# Variants of a minibinder against a metal-sensitive transcriptional regulator

Target, metal-sensitive transcriptional regulator: MELDMSADELKSALNRLRRAQGQLAGVIRMIEEGRDCEDVVTQLAAVSRALDRAGFSIIATGLQQCMTSDDPEVRDSAQMRARLEKLFLSLA

Starting binder: SSEKEKFERELRKIQKELYKAIERFIKSGSAKDGKRLAKLFARLVRHVHGDKEHADKLEENLLSIFDQ

Modelled complex:
Amino acid sequence: MELDMSADELKSALNRLRRAQGQLAGVIRMIEEGRDCEDVVTQLAAVSRALDRAGFSIIATGLQQCMTSDDPEVRDSAQMRARLEKLFLSLA
Amino acid sequence: SSEKEKFERELRKIQKELYKAIERFIKSGSAKDGKRLAKLFARLVRHVHGDKEHADKLEENLLSIFDQ
């Protein structure tokens, strides 16, 4: 499946991923500094949630493109919808 | 047929609401908007497949992404 994401849609997904990347870097620093294990795992769980939400955003953007495509084969494609359903299920 | 027309009319209604929900979620990033989007996507799946149990499970799983 190839999705042509708009600049605004790519920016939103990338911003979510960059935030998660920063949070992960923070977890690594916490481990290096010897921070309490409970604090580290709590923050790592936050990173995991941020990644899930980023993935959800990317798939939502793909669905939007599918629904508004100028190509009727893409717009009305049961195959494209099924692929997006499968991608959503992979997050949940 | 009248059945096909009702199906297509409801489908277009769901798709219109889904498009709006996607825009809101991309802009806000909020759990509330994410849950709204998840519910609308599950509604689309239910309408297209006609399998209520599958759609309800999908909705439950997607909503969990925004728990806590």
């Amino acid at each position: 499946m190839e999705l042509d994401m708009s600049a605004d849609e790519l920016k939103s997904a990338l911003n979510r991923l960059r935030r998660a990347q920063g949070q992960l870097a923070g977890v690594i620093r916490m481990i290096e500094e010897g921070r309490d294990c409970e604090d580290v795992v709590t923050q790592l769980a936050a990173v995991s949630r941020a990644l899930d939400r980023a993935g959800f955003s990317i798939i939502a953007t793909g669905l939007q493109q599918c629904m508004t495509s100028d190509d009727p084969e893409v717009r009305d494609s049961a195959q494209m919808r099924a692929r997006l359903e499968k991608l959503f299920l992979s997050l949940a | 047929s009248s059945e096909k027309e009702k199906f297509e009319r409801e489908l277009r209604k769901i798709q219109k609401e889904l498009y709006k929900a996607i825009e809101r979620f991309i802009k806000s990033g909020s759990a509330k908007d994410g849950k709204r989007l998840a519910k609308l996507f599950a509604r689309l799946v239910r309408h297209v497949h006609g399998d209520k149990e599958h759609a309800d499970k999908l909705e439950e799983n997607l909503l969990s992404i925004f728990d806590q």

All structures and binding outcomes described here are computed predictions, not measurements.

Round 1. The starting binder, the first template, receives Gln15Lys and Phe66Met. Gln15 rests against target Met67, and Phe66 against target Arg53 and Phe56. Once both swaps are in the sequence, predicted affinity is lower, and the template stands. The variant has no reliable bound pose. Losing an aromatic partner for target Phe56 may contribute, but the swaps cannot be separated.

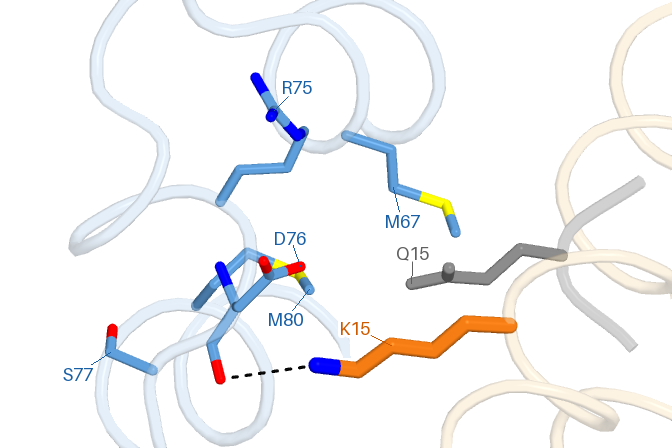
Gln15Lys near target Met67, Arg75 and Asp76, with the old side chain gray, the new one orange and target residues blue. Dashes in these pictures mark polar contacts in a single prediction; the description keeps to bonds found in a majority of the models.

Round 2. Leu37Val and His49Thr alter the binder's second helix, where Leu37 contacts target Phe56 and His49 hydrogen-bonds to target Glu85. The pair seems to help predicted binding greatly and becomes the template. Val37 still meets target Phe56, while Thr49 only grazes target Arg81. Binder Val45 gains contact with target Arg81, and binder Leu58 with target Glu85. The smaller side chains may let the helices settle more favorably, outweighing the lost hydrogen bond.

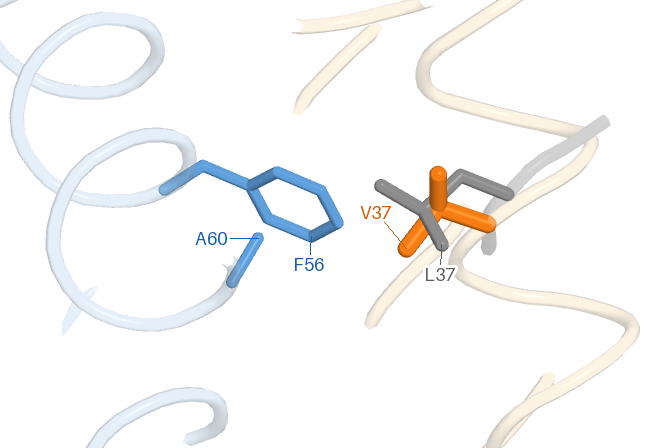
Leu37Val beside target Phe56 and Ala60.

Round 3. Phe25Gln replaces a ring lying on target Phe56 and Ser57, and Val45Arg a small side chain against target Arg81 and Glu85. Swapping them in is expected to leave a far weaker binder, so neither is kept. No dependable pose emerges. Lost nonpolar surface and a long cation beside target Arg81 are both plausible causes.

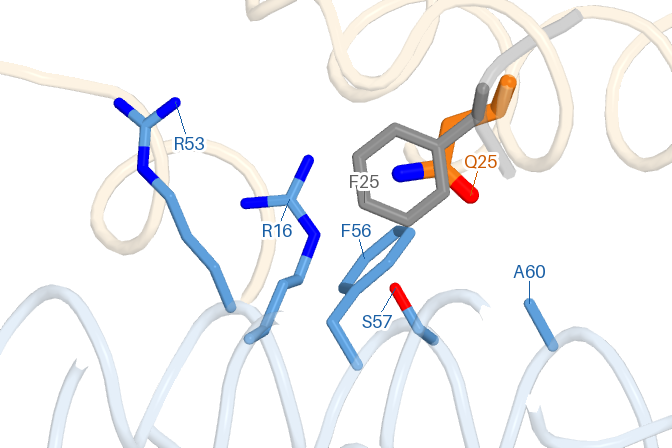
Phe25Gln near target Arg53, Phe56 and Ser57.

Round 4. The swaps are Ile26Val and Phe66Leu. The Ile26 backbone hydrogen-bonds to target Ser12 and Arg16, and Phe66 covers target Arg53 and Phe56. The pair is predicted to strongly disfavor complex formation and is dropped. The binder cannot be placed with confidence. Both replacements remain hydrophobic, suggesting that size or shape matters at one or both sites.

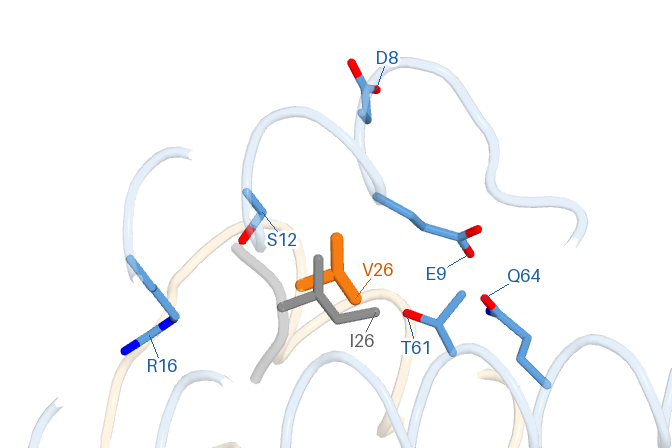
Ile26Val near target Ser12, Arg16 and Thr61.

Round 5. Ile22Thr and Ile26Ser put hydroxyls on the binder's first helix. Ile22 lies against target Ala60, Leu63 and Gln64, and the Ile26 backbone bonds to target Ser12 and Arg16. Engineered into the template, the swaps sharply loosen modelled binding and are discarded. Thr22 retains only target Gln64, and Ser26 merely brushes target Glu9 and Ser12. Small polar groups probably cover this partly nonpolar surface poorly.

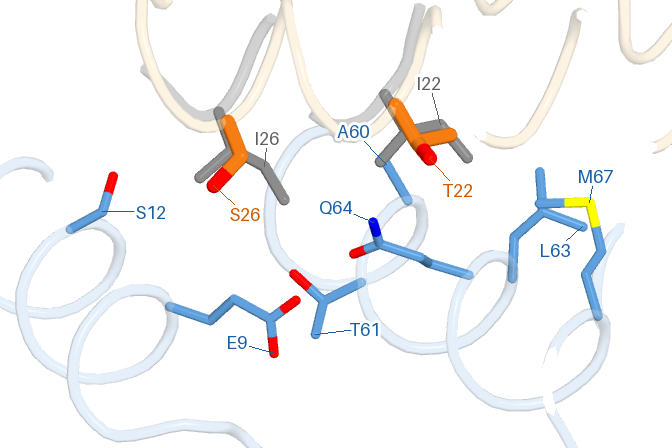
Ile22Thr and Ile26Ser near target Ser12, Ala60, Leu63 and Gln64.

Round 6. His54Asn changes a hydrogen-bond partner of target Glu85, and Phe66Ala removes the ring from target Arg53 and Phe56. In brief, the prediction is much worse, and the template stays. No trustworthy pose is available, but alanine presumably cannot fill the ring's space, and asparagine may not reach the glutamate.

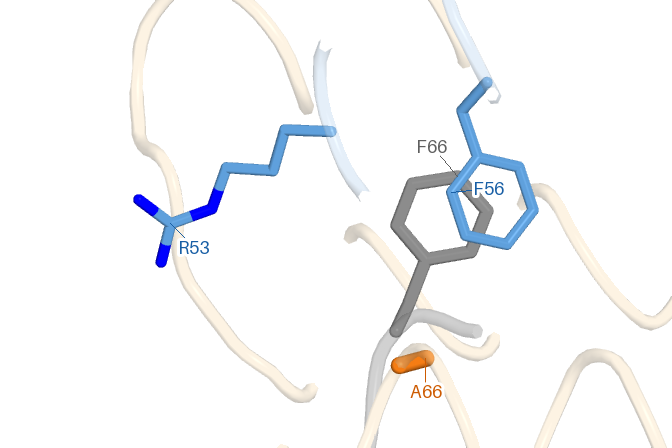
Phe66Ala beside target Arg53 and Phe56.

Round 7. Gln15Ile and Val48Gln change residues that contact target Met67 and Arg81, respectively. With both in the sequence, computed affinity is far lower, and the variant is set aside. Each new side chain keeps its predecessor's partner, while binder Leu62 loses target Leu89. These modest changes do not explain so large a drop.

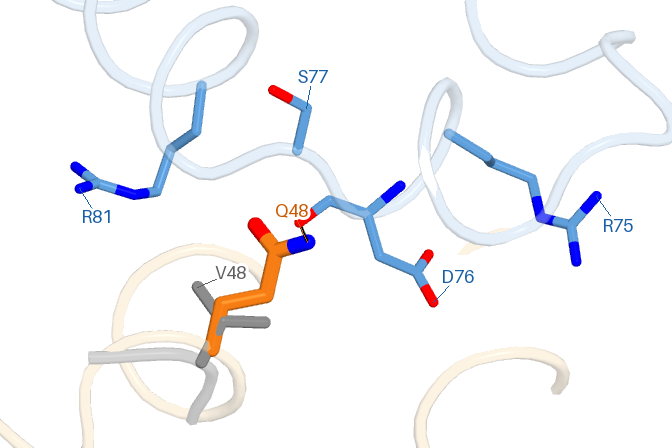
Val48Gln near target Asp76 and Arg81.

Round 8. Ile26Gln is paired with Ser64Ile. Ile26 bonds through its backbone to target Ser12 and Arg16, whereas Ser64 scarcely reaches target Ala92. The pair seems to hurt predicted binding badly and is not retained. The bound arrangement is uncertain. Valine, serine and glutamine have now all accompanied losses at binder position 26, hinting that isoleucine fits particularly well.

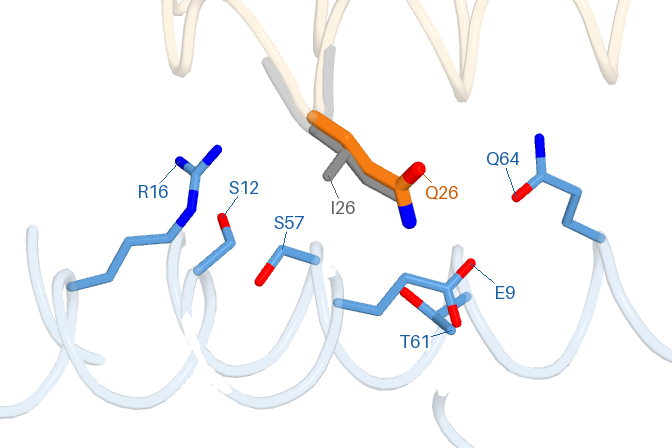
Ile26Gln, laid onto the template's pose, near target Ser12, Arg16 and Thr61.

Round 9. Tyr19Ala removes a ring resting on target Gln64 and Thr68, and Val48Gln lengthens a side chain touching target Arg81. Swapping them in is expected to give a stronger binder, which becomes the template. Ala19 keeps the backbone hydrogen bond to target Gln64, so the ring appears dispensable. Gln48 hydrogen-bonds to target Arg81, and binder Gln15 now bonds to target Asp76. Neutral amides may suit this charged patch, which points to Gln15Ile as the likelier liability in round 7.

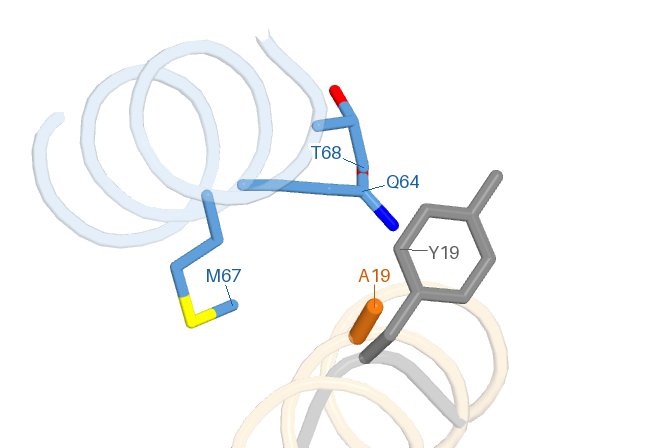
Tyr19Ala beside target Gln64, Met67 and Thr68.

Round 10. The swaps are Ile22Gln and Phe41Met. Ile22 meets target Ala60, Leu63 and Gln64, while Phe41 sits among target Leu63, Arg81, Glu85 and Phe88. In the prediction, the pair strongly disfavors complex formation, and the template is unchanged. No convincing pose results. Burying an amide, or trading a rigid ring for a flexible chain, could disturb the nonpolar center.

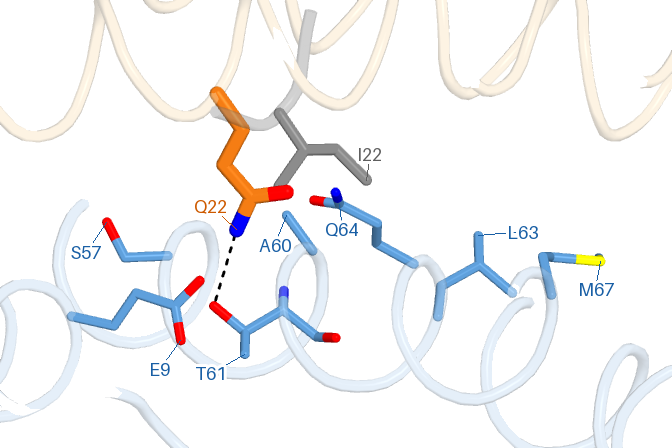
Ile22Gln near target Ala60, Leu63 and Gln64.

Round 11. Gln15Met replaces a residue that touches target Met67 and bonds to target Asp76, and Val45Ala shortens one against target Arg81. Built into the template, they greatly loosen predicted binding and are dropped. Met15 contacts target Met67, Arg75 and Arg81, Ala45 only skims target Glu85, and binder Arg12 loses its salt bridge to target Asp76. The added packing apparently cannot repay the lost polar bonds and valine contact.

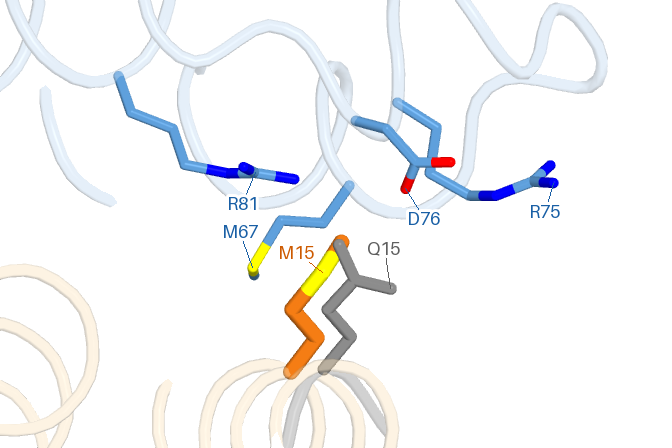
Gln15Met among target Met67, Arg75, Asp76 and Arg81.

Round 12. Glu23Tyr and Ala38Trp enlarge residues in marginal contact with target Gln64 and Phe56, respectively. Put briefly, predicted binding is far worse, and neither swap is kept. Tyr23 stays peripheral, while Trp38 reaches target Phe56 and Phe88. Binder Asn61 loses target Leu89 and binder Ile65 loses target Phe56, suggesting that the bulky indole displaces the binder's third helix.

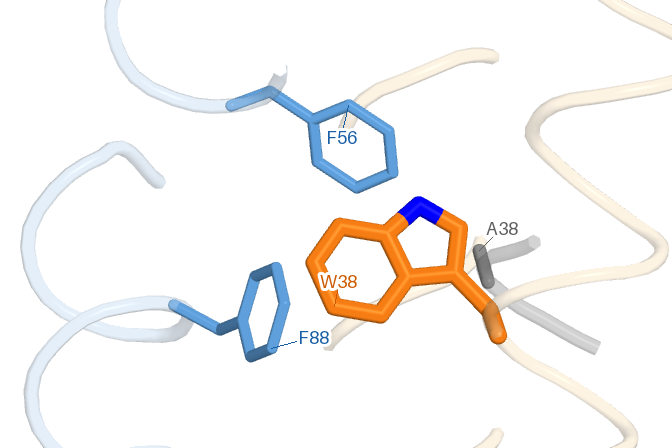
Ala38Trp beside target Phe56 and Phe88.

Round 13. Phe41Tyr adds a hydroxyl to the ring amid target Leu63, Arg81, Glu85 and Phe88. Phe66Asp replaces the ring on target Arg53 and Phe56 with an acid. Once both are present, predicted affinity is much lower, and the template holds. The complex cannot be modelled reliably. Either swap could force a polar group to shed water in a largely nonpolar site.

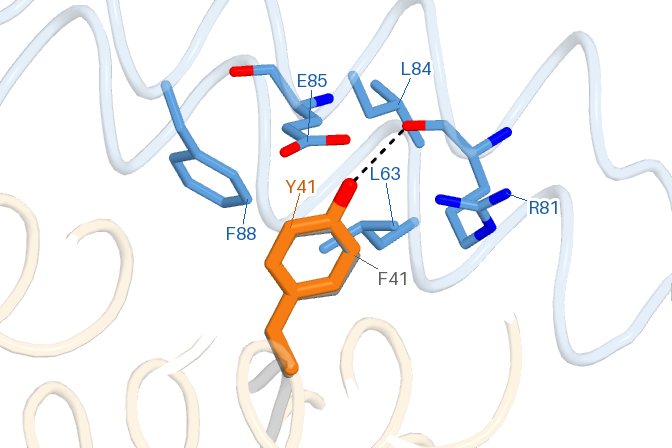
Phe41Tyr among target Leu63, Leu84, Glu85 and Phe88.

Round 14. Phe66Ile and Asp67Ala alter the binder's C-terminal end. Phe66 lies on target Arg53 and Phe56, with a backbone bond to the arginine, and Asp67 grazes target Arg49. The pair seems to hurt computed binding and is left behind. Ile66 retains only target Phe56, Ala67 has no consistent partner, and binder Ile65 slips off target Phe56. A branched side chain probably cannot span both target residues as the flat ring does.

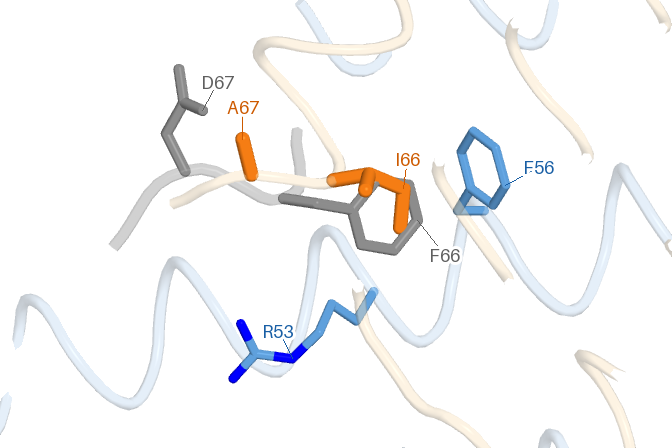
Phe66Ile and Asp67Ala near target Arg53 and Phe56.

Round 15. Leu11Arg changes a residue at the fringe of target Asp76, and Leu58Phe one against target Glu85 and Leu89. Swapping them in is predicted to leave a weaker binder, so the template remains. Arg11 forms a salt bridge with target Asp76, and Phe58 adds target Phe88. However, binder Arg12 and Gln15 lose their bonds to that aspartate, so the new arginine may simply compete with existing partners.

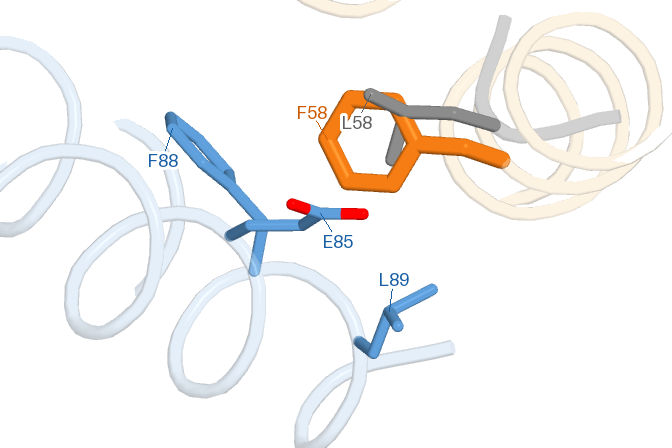
Leu58Phe beside target Glu85, Phe88 and Leu89.

Round 16. Ile22Ala trims the side chain on target Ala60, Leu63 and Gln64, and Lys27Glu reverses a charge with no stable target contact. The pair is predicted to favor complex formation and is carried forward. Ala22 keeps target Ala60 and Gln64, while Glu27 lightly touches target Arg16. Binder Gln15 gains a hydrogen bond to target Arg75, and binder Phe25 reaches target Arg53. Alanine may allow a closer fit without the polarity of threonine or glutamine, and glutamate may complement the nearby positive charge.

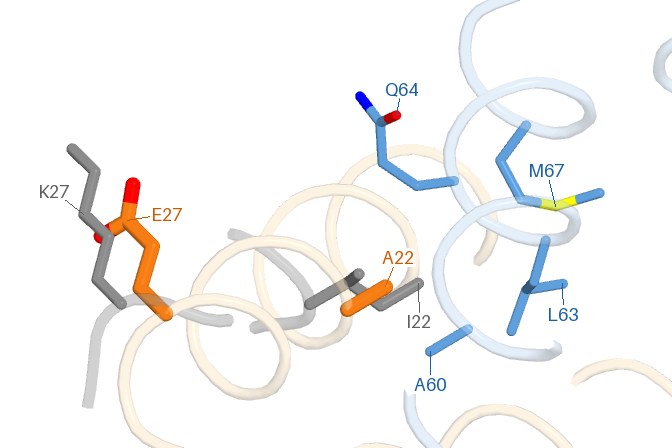
Ile22Ala and Lys27Glu, with target Ala60, Leu63 and Gln64.

Round 17. Val37Leu restores the starting residue where valine meets target Phe56. Gln48Gly removes an amide bonded to target Arg81 and the backbone of target Asp76. Introduced into the template, the swaps loosen modelled binding and are not adopted. Leu37 keeps the same partner, but Gly48 hardly reaches target Arg81. The lost hydrogen bonds and glycine's poor helix propensity are likely contributors.

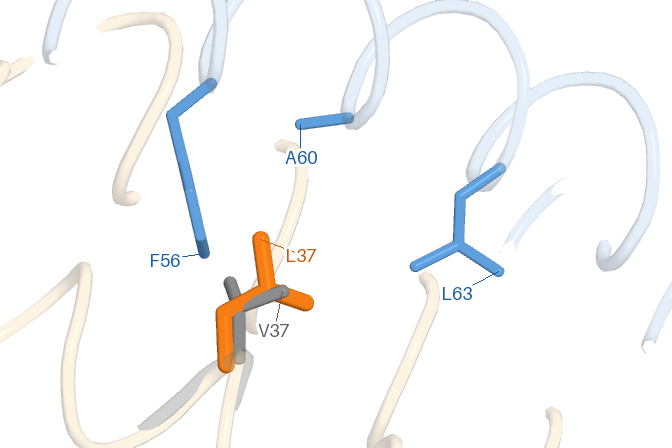
Val37Leu near target Phe56, Ala60 and Leu63.

Round 18. Glu23Gln alters a residue without a steady partner, and Phe41Ile one enclosed by target Leu63, Arg81, Leu84, Glu85 and Phe88. In short, the prediction is far worse, and the template is retained. Gln23 just brushes target Gln64, Ile41 holds only target Phe88, and binder Gln15 loses hydrogen bonds to target Arg75 and Asp76. Isoleucine seems too short to fill the ring's pocket.

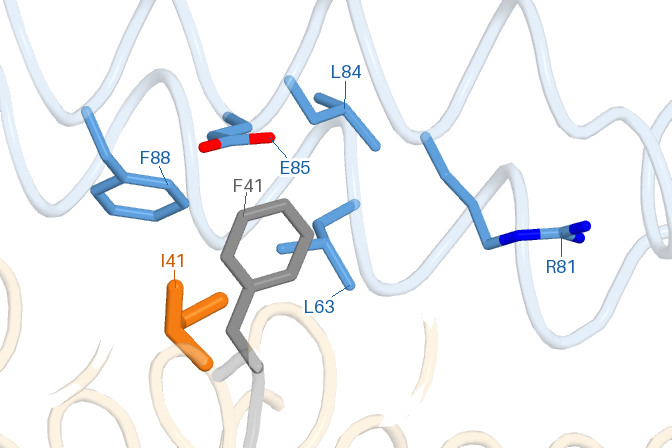
Phe41Ile among target Leu63, Arg81, Leu84, Glu85 and Phe88.

The best design overall is the round 16 template, predicted to bind far better than the start. It carries Tyr19Ala, Ile22Ala, Lys27Glu, Leu37Val, Val48Gln and His49Thr.

Final binder: SSEKEKFERELRKIQKELAKAAERFIESGSAKDGKRVAKLFARLVRHQTGDKEHADKLEENLLSIFDQ

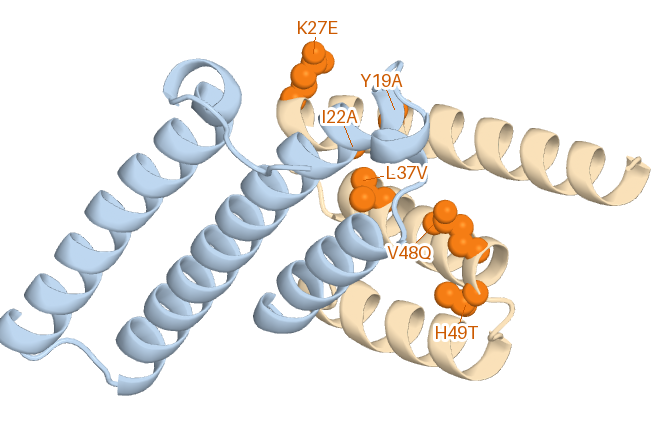
The final complex, with the target pale blue, the binder pale orange and side chains that differ from the start as orange spheres.

The predictions favor a binder with an aromatic, nonpolar center. Binder Phe41 fills the site around target Leu63 and Phe88, while binder Phe25 and Phe66 cover target Arg53 and Phe56. Isoleucine is preferred at binder position 26, against target Ala60 and Thr61, and binder Leu58, Leu62 and Ile65 extend the packing along the target's C-terminal end. At the charged edge formed by target Arg75, Asp76 and Arg81, the predictions favor hydrogen-bonding glutamines at binder positions 15 and 48, with valine at 45. Compact side chains suit binder positions 19, 22, 37, 38 and 49.

They disfavor replacing the three interface phenylalanines, placing polar side chains at binder positions 22 or 26, adding a bulky ring at 38, or crowding the partners of target Asp76. Because the swaps come in pairs, each preference for a single position remains an inference.